The target is a DUF3122 domain-containing protein from an Elusimicrobiota bacterium, possibly a single domain of it: MRTAAAALLCTASLCALSPLHAEVMIARLDWQLAQPVRGRKPVFATITTLPTVPPRISGLLRLRVVLKSRGPHKTEGLLLRYSLSARLAPAGSGAEGVWAVPFLISEKRIPKVGPNQYLDVHLDPSLSVDMPLSHYLRRTLAAGFWPDQLKAQVMLSPRTGAVDSVKTEEILLPVNRP

The starting binder is a 63-residue minibinder: MDEEEEEKAEKKIKKYMKLNEEGNKPTNSQMLSELFDDLKDDKYSELFFKVLIKVLKEYFKKK

A model of the two together, with the target as the first chain:
Amino acid sequence: MRTAAAALLCTASLCALSPLHAEVMIARLDWQLAQPVRGRKPVFATITTLPTVPPRISGLLRLRVVLKSRGPHKTEGLLLRYSLSARLAPAGSGAEGVWAVPFLISEKRIPKVGPNQYLDVHLDPSLSVDMPLSHYLRRTLAAGFWPDQLKAQVMLSPRTGAVDSVKTEEILLPVNRP
Amino acid sequence: MDEEEEEKAEKKIKKYMKLNEEGNKPTNSQMLSELFDDLKDDKYSELFFKVLIKVLKEYFKKK
């Protein structure tokens, strides 16, 4: 009669929880619009469509990124990258657009996020005649195209050497005309 | 030489447009990094816009 003494250790599952560092996630993305008022601070509100009066958009546009930290420790050295793209169609055609290449890529350092906290980050592709979005839309209209949607793609990268993964999210913004 | 640069830009434009249609995926972070480098160069930025408009006109010509 052969006997095999087999000891099964179930402690491997407990070891999996030991390396928990604070991990920062992209909790929410919101497109926001403010109407400039002379002598007043702009008030941004969340929108689901973008009003336009070609060759301009109607107001100051920003992207709100809400970061959420999990865990008992602060997180430092994060890099937030984002891109803007337009889905372009022949102006006035009614055709479904096609996504062009991103026309704006930018980044913002996030020096720290506190433990178990939300952090609002505002990414401002804002409208003025000197801003990249306004210039891009003017140029595309001059070439005969106008967007039916905008898209932001957001990437949150950990500091070099961290074990956390890159987080990615995107949000669309349909373009509407009055 | 300008024709060679336009052909390279056209291939990149079409690649990027296809990837952009697929949406925000982890693999698209490499596309954004490559495009970031290209857009830093003002000569490439203008070339990319010119080629983009050509590609869009060709795309919608068949529609």

The site spans a set of target strands, a loop that includes Val98 to Pro102, and a helix carrying Arg139 and Thr140. The binder meets it with three helices and the loop between the first two. All structures and outcomes here are computed, and none has been tested by experiment. Each trial makes one change to the parent sequence, the best binder so far.

What happens when glycine 23, in the binder's loop, becomes histidine? Predicted binding is essentially unchanged, so the parent sequence stays. The glycine only grazes the target, whereas histidine hydrogen bonds to target Trp99 and Glu170 and rests against Lys151. The binder's neighboring Asn24 stops packing on Glu170, however, which may cancel the gain.

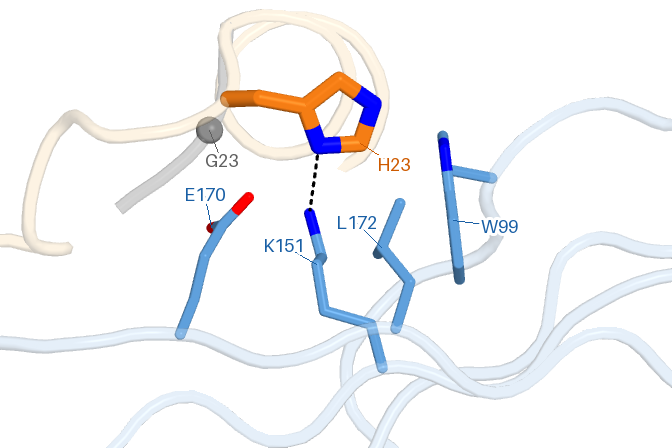
Glycine 23 to histidine near target Trp99, Lys151 and Glu170, with the old residue gray, the new one orange and the target's residues blue. In every panel, a dashed line is a polar contact in that particular model; only those that persist from model to model count as bonds in the text.

How does the second helix respond to changing leucine 32 to glutamate? Predicted binding is weaker. Leucine packs against target Ser83, while glutamate merely brushes Gln153. The binder shifts, and its Asn20 loses hydrogen bonds to target Ser85 and the Ala100 backbone. A charged group is probably a poor substitute for nonpolar packing here.

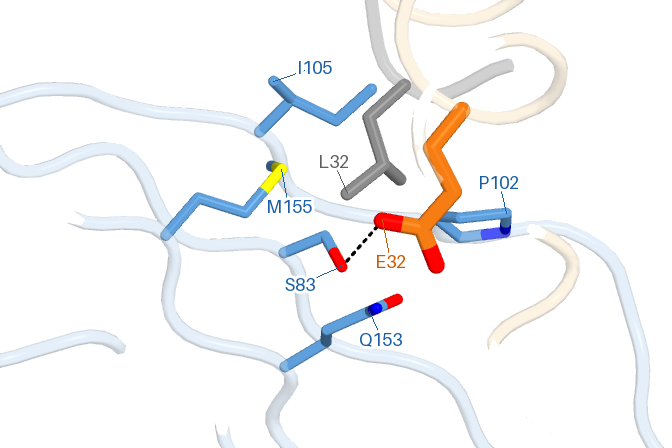
Leucine 32 to glutamate, with target Ser83, Pro102, Ile105, Gln153 and Met155.

What about phenylalanine 49 to arginine, in the third helix? This design is inferior by the score. The ring lies against Tyr136, Arg139 and Thr140 on the target helix. Arginine keeps only the Arg139 contact and brings one positive charge close to another, so lost packing and repulsion probably both contribute.

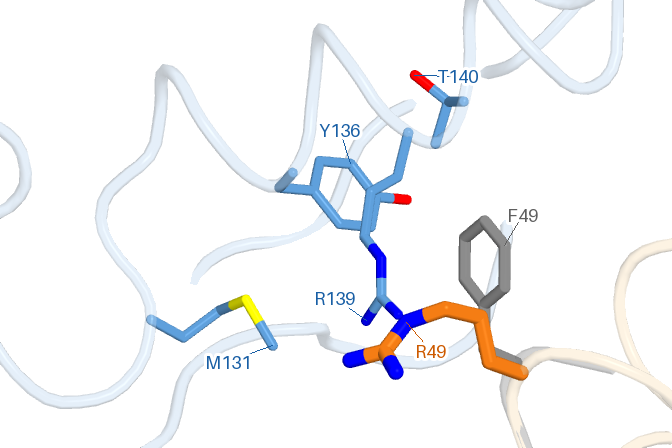
Phenylalanine 49 to arginine, with target Tyr136, Arg139 and Thr140.

Where does changing leucine 39 to asparagine, in the second helix, lead? The result is expected to be a weaker binder. Both side chains touch target Ile105, but a polar amide is a less natural partner for it. The binder also moves, losing Asn20's bonds to target Ser85 and Ala100 and bringing its Asp42 near the like-charged target Asp130.

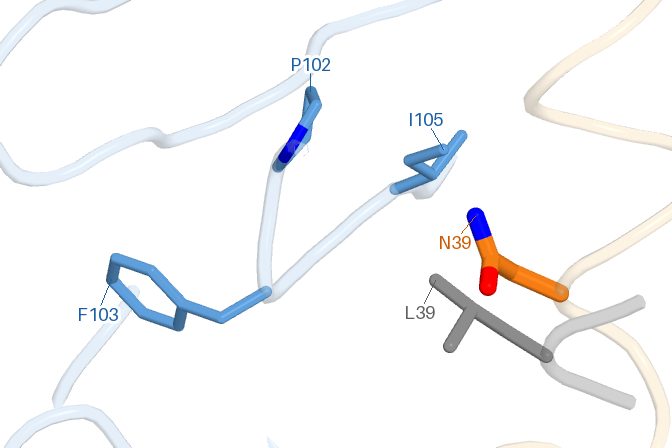
Leucine 39 to asparagine, with target Pro102, Phe103 and Ile105.

What follows from changing phenylalanine 36 to tyrosine on the same helix? Predicted binding is stronger, and this becomes the parent sequence. Either ring packs on target Ile105, and the added hydroxyl has no evident partner. Farther away, binder Asn20 gains a hydrogen bond to target Gln153, but the local contacts do not explain the improvement.

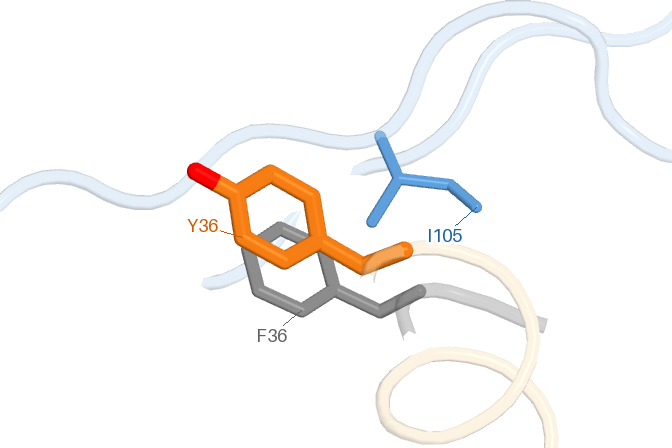
Phenylalanine 36 to tyrosine, beside target Ile105.

How does isoleucine 13 to glycine, in the first helix, fare? It is far inferior by the score. Isoleucine packs against target Val101, which glycine can scarcely reach. The binder repositions, and its Asn20 and Asn24 both lose touch with target Gln153. Glycine also tends to destabilize helices, which may compound the loss.

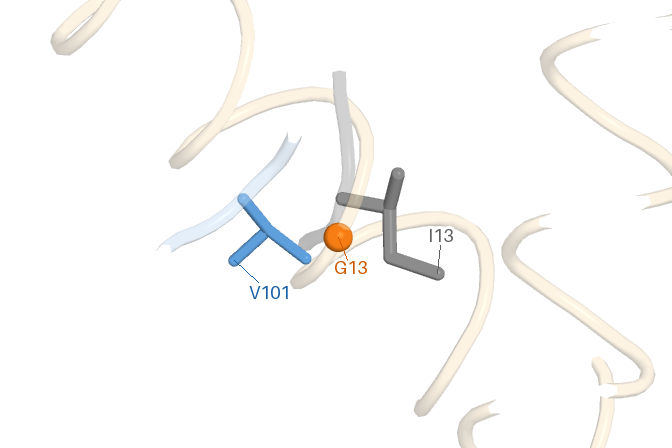
Isoleucine 13 to glycine, beside target Val101.

What if leucine 32 becomes glutamine? Predicted binding weakens. In the current parent sequence, leucine nestles among target Arg81, Ser83, Ile105 and Met155. Glutamine makes only glancing contacts, and binder Asn20 loses its bond to target Ser85. Since glutamine is neutral, charge is unlikely to be the whole problem with the earlier glutamate.

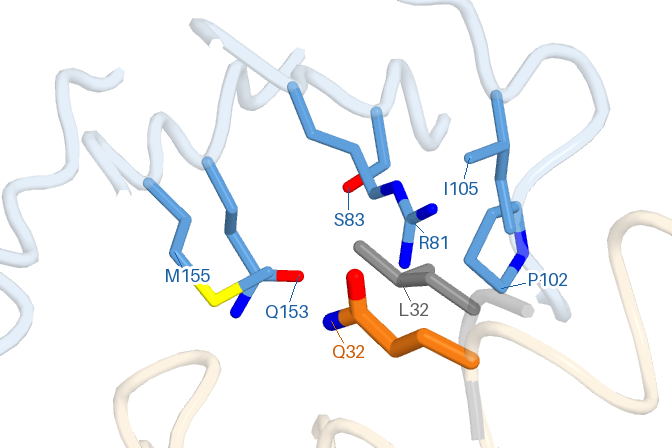
Leucine 32 to glutamine, with target Arg81, Ser83, Ile105, Gln153 and Met155.

What does methionine 17 to serine do in the first helix? It gives what is expected to be a weaker binder. Methionine lies across target Val98 and Ala100. Serine keeps Ala100 and hydrogen bonds to the Val101 backbone, but gives up Val98, while binder Asn20 loses target Pro102 and Gln153. The new bond apparently cannot repay those losses.

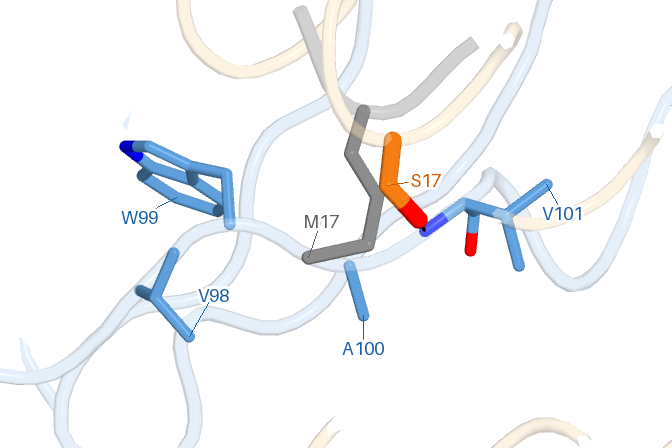
Methionine 17 to serine, with target Val98, Ala100 and Val101.

How about asparagine 20 to glutamine, a turn farther along? The design is inferior by the score. Asparagine hydrogen bonds to target Ser85, Lys151, Gln153 and the Ala100 backbone. Glutamine retains only Lys151 among these and leans on Trp99 instead. Its extra carbon probably carries the amide out of position.

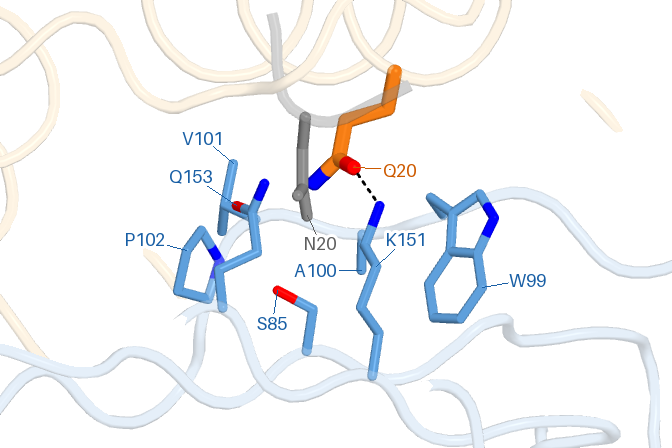
Asparagine 20 to glutamine, with target Ser85, Trp99, Ala100, Lys151 and Gln153.

What comes of changing serine 33 to tyrosine in the second helix? Predicted binding is weaker. Serine's hydrogen bond to target Arg81 gives way to simple packing, and binder Asn20 and Asn24 lose their contacts with target Gln153. The large ring may disturb a fit that the small hydroxyl allows.

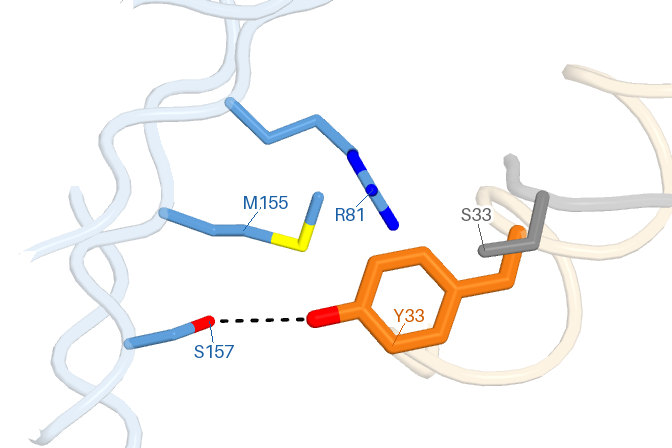
Serine 33 to tyrosine, with target Arg81, Met155 and Ser157.

And leucine 56 to glutamine, in the third helix? This is expected to be a much weaker binder. Glutamine touches the same target residues as leucine, Leu88 and Phe145, but places a polar amide against oily side chains, probably at a steep cost in lost hydration. Binder Met17 also loses target Val98, and Asn20 loses Ser85 and Pro102.

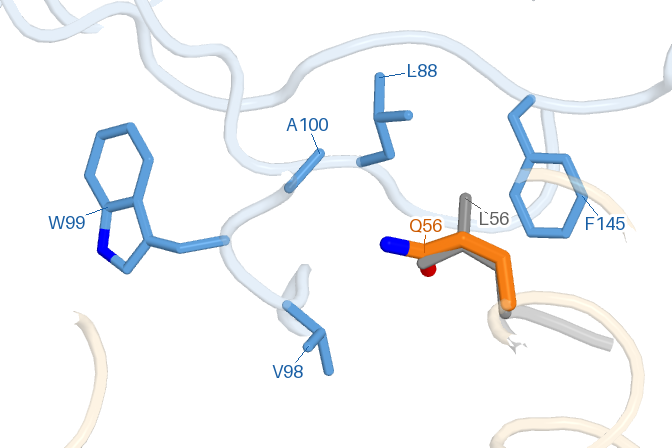
Leucine 56 to glutamine, with target Leu88, Val98, Ala100 and Phe145.

What happens when methionine 17 becomes phenylalanine? Predicted binding is much weaker. The ring keeps target Val98 but trades Ala100 for Trp99, and nearby binder Asn20 loses its bonds to target Ser85 and Ala100. Together with the serine result, this suggests that the spot suits a side chain both long and flexible.

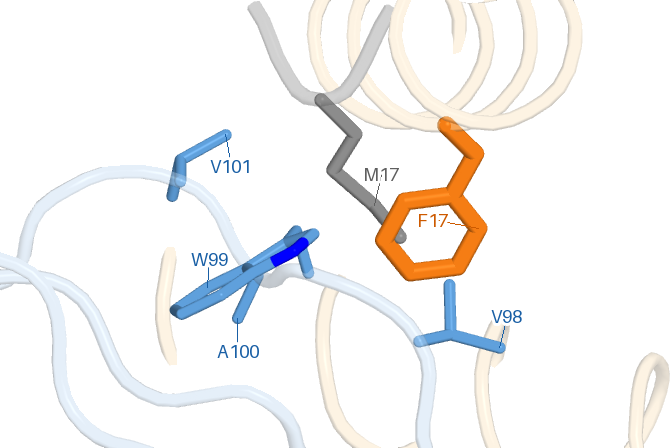
Methionine 17 to phenylalanine, with target Val98, Trp99 and Ala100.

How does tyrosine 36 to glutamine compare? It is superior by the score and becomes the new parent sequence. Glutamine still packs on target Ile105 and adds a hydrogen bond to that residue's backbone. The amide seems to find a polar partner that neither ring at this position uses.

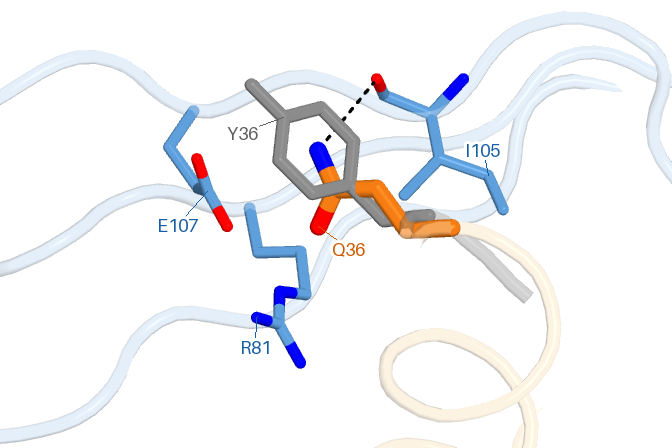
Tyrosine 36 to glutamine, with target Arg81, Ile105 and Glu107.

What is the effect of leucine 32 to valine? Predicted binding is weaker. Valine keeps target Arg81, Ile105 and Met155 but misses Ser83 and Pro102, which leucine reaches in this parent sequence. Binder Asn24 and Pro26 also lose contacts with target Thr168. Taken with glutamate and glutamine, this suggests that both length and nonpolar character matter.

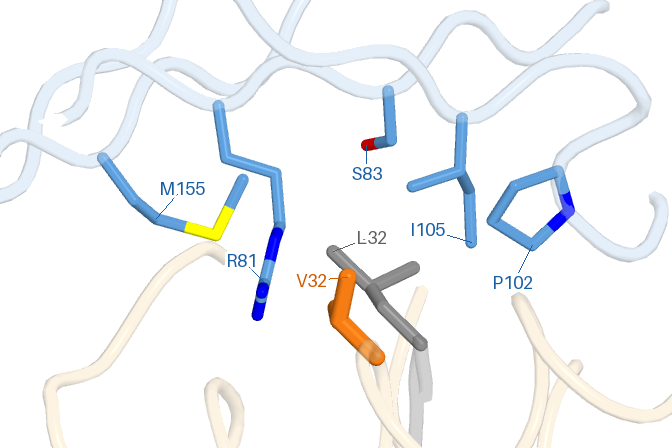
Leucine 32 to valine, with target Arg81, Ser83, Pro102, Ile105 and Met155.

How does asparagine 20 to glutamine behave alongside the binder's Gln36? It is again expected to be a weaker binder. This time glutamine keeps the bonds to target Ser85, Lys151 and Ala100, though not Gln153. In both trials, binder Asn24 loses target Gln153 and the Val154 backbone, so the longer side chain may unsettle the adjoining loop.

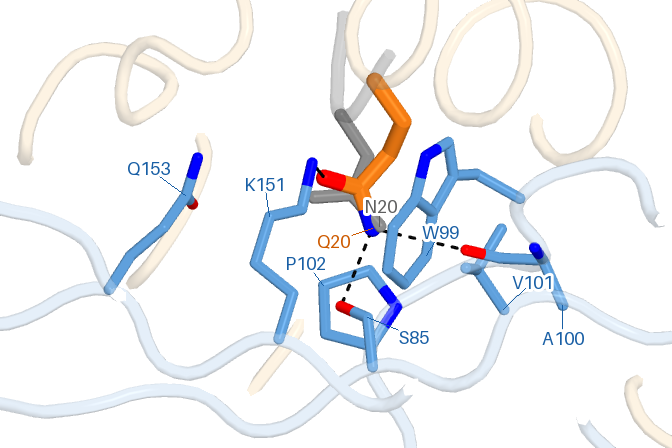
Asparagine 20 to glutamine, with target Ser85, Ala100, Pro102, Lys151 and Gln153.

What does glutamate 21 to glutamine bring to the first helix? The design is about level by the score, and the parent sequence stays. Glutamate hardly meets the target, while glutamine packs on target Trp99 and hydrogen bonds to its backbone. Binder Asn20 loses target Gln153 and Asn24 loses Glu170, plausibly offsetting the gain.

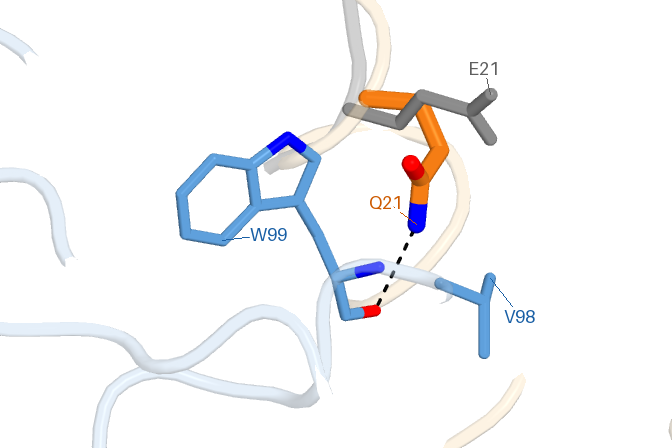
Glutamate 21 to glutamine, with target Val98 and Trp99.

The best design overall differs from the start only in having glutamine for phenylalanine 36, reached by way of tyrosine. It is expected to be a stronger binder, and its modelled interface is a confident one: MDEEEEEKAEKKIKKYMKLNEEGNKPTNSQMLSELQDDLKDDKYSELFFKVLIKVLKEYFKKK

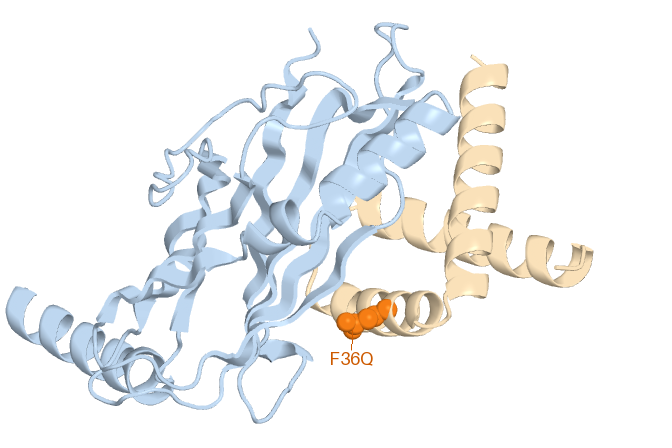
The final complex, with the target pale blue, the binder pale orange and the changed side chain, Gln36, as orange spheres.

For this target, the predictions favor closely fitted nonpolar side chains at the main packing positions. The binder's Met17 covers target Val98 and Ala100, Leu32 fills the space by Pro102, Ile105 and Met155, Phe49 lies on the target helix, and Leu56 meets Leu88 and Phe145. Binder Ile13 and Leu39 also appear worth keeping, though neither stands out among the final contacts. Binder Phe60 packs broadly around target Leu88 to Val98, and Glu46 forms a salt bridge with target Arg139, but neither was varied.

The favored polar residues have specific partners: binder Asn20 with target Ser85, Ala100, Lys151 and Gln153, Ser33 with Arg81, and Gln36 with the Ile105 backbone. The predictions argue against polar or shortened replacements at the packing positions, a positive charge beside target Arg139, and bulkier residues at binder positions 17, 20 and 33. New contacts at positions 21 and 23 bring no predicted advantage, perhaps because they come at the expense of those already made by the binder's Asn20 or Asn24.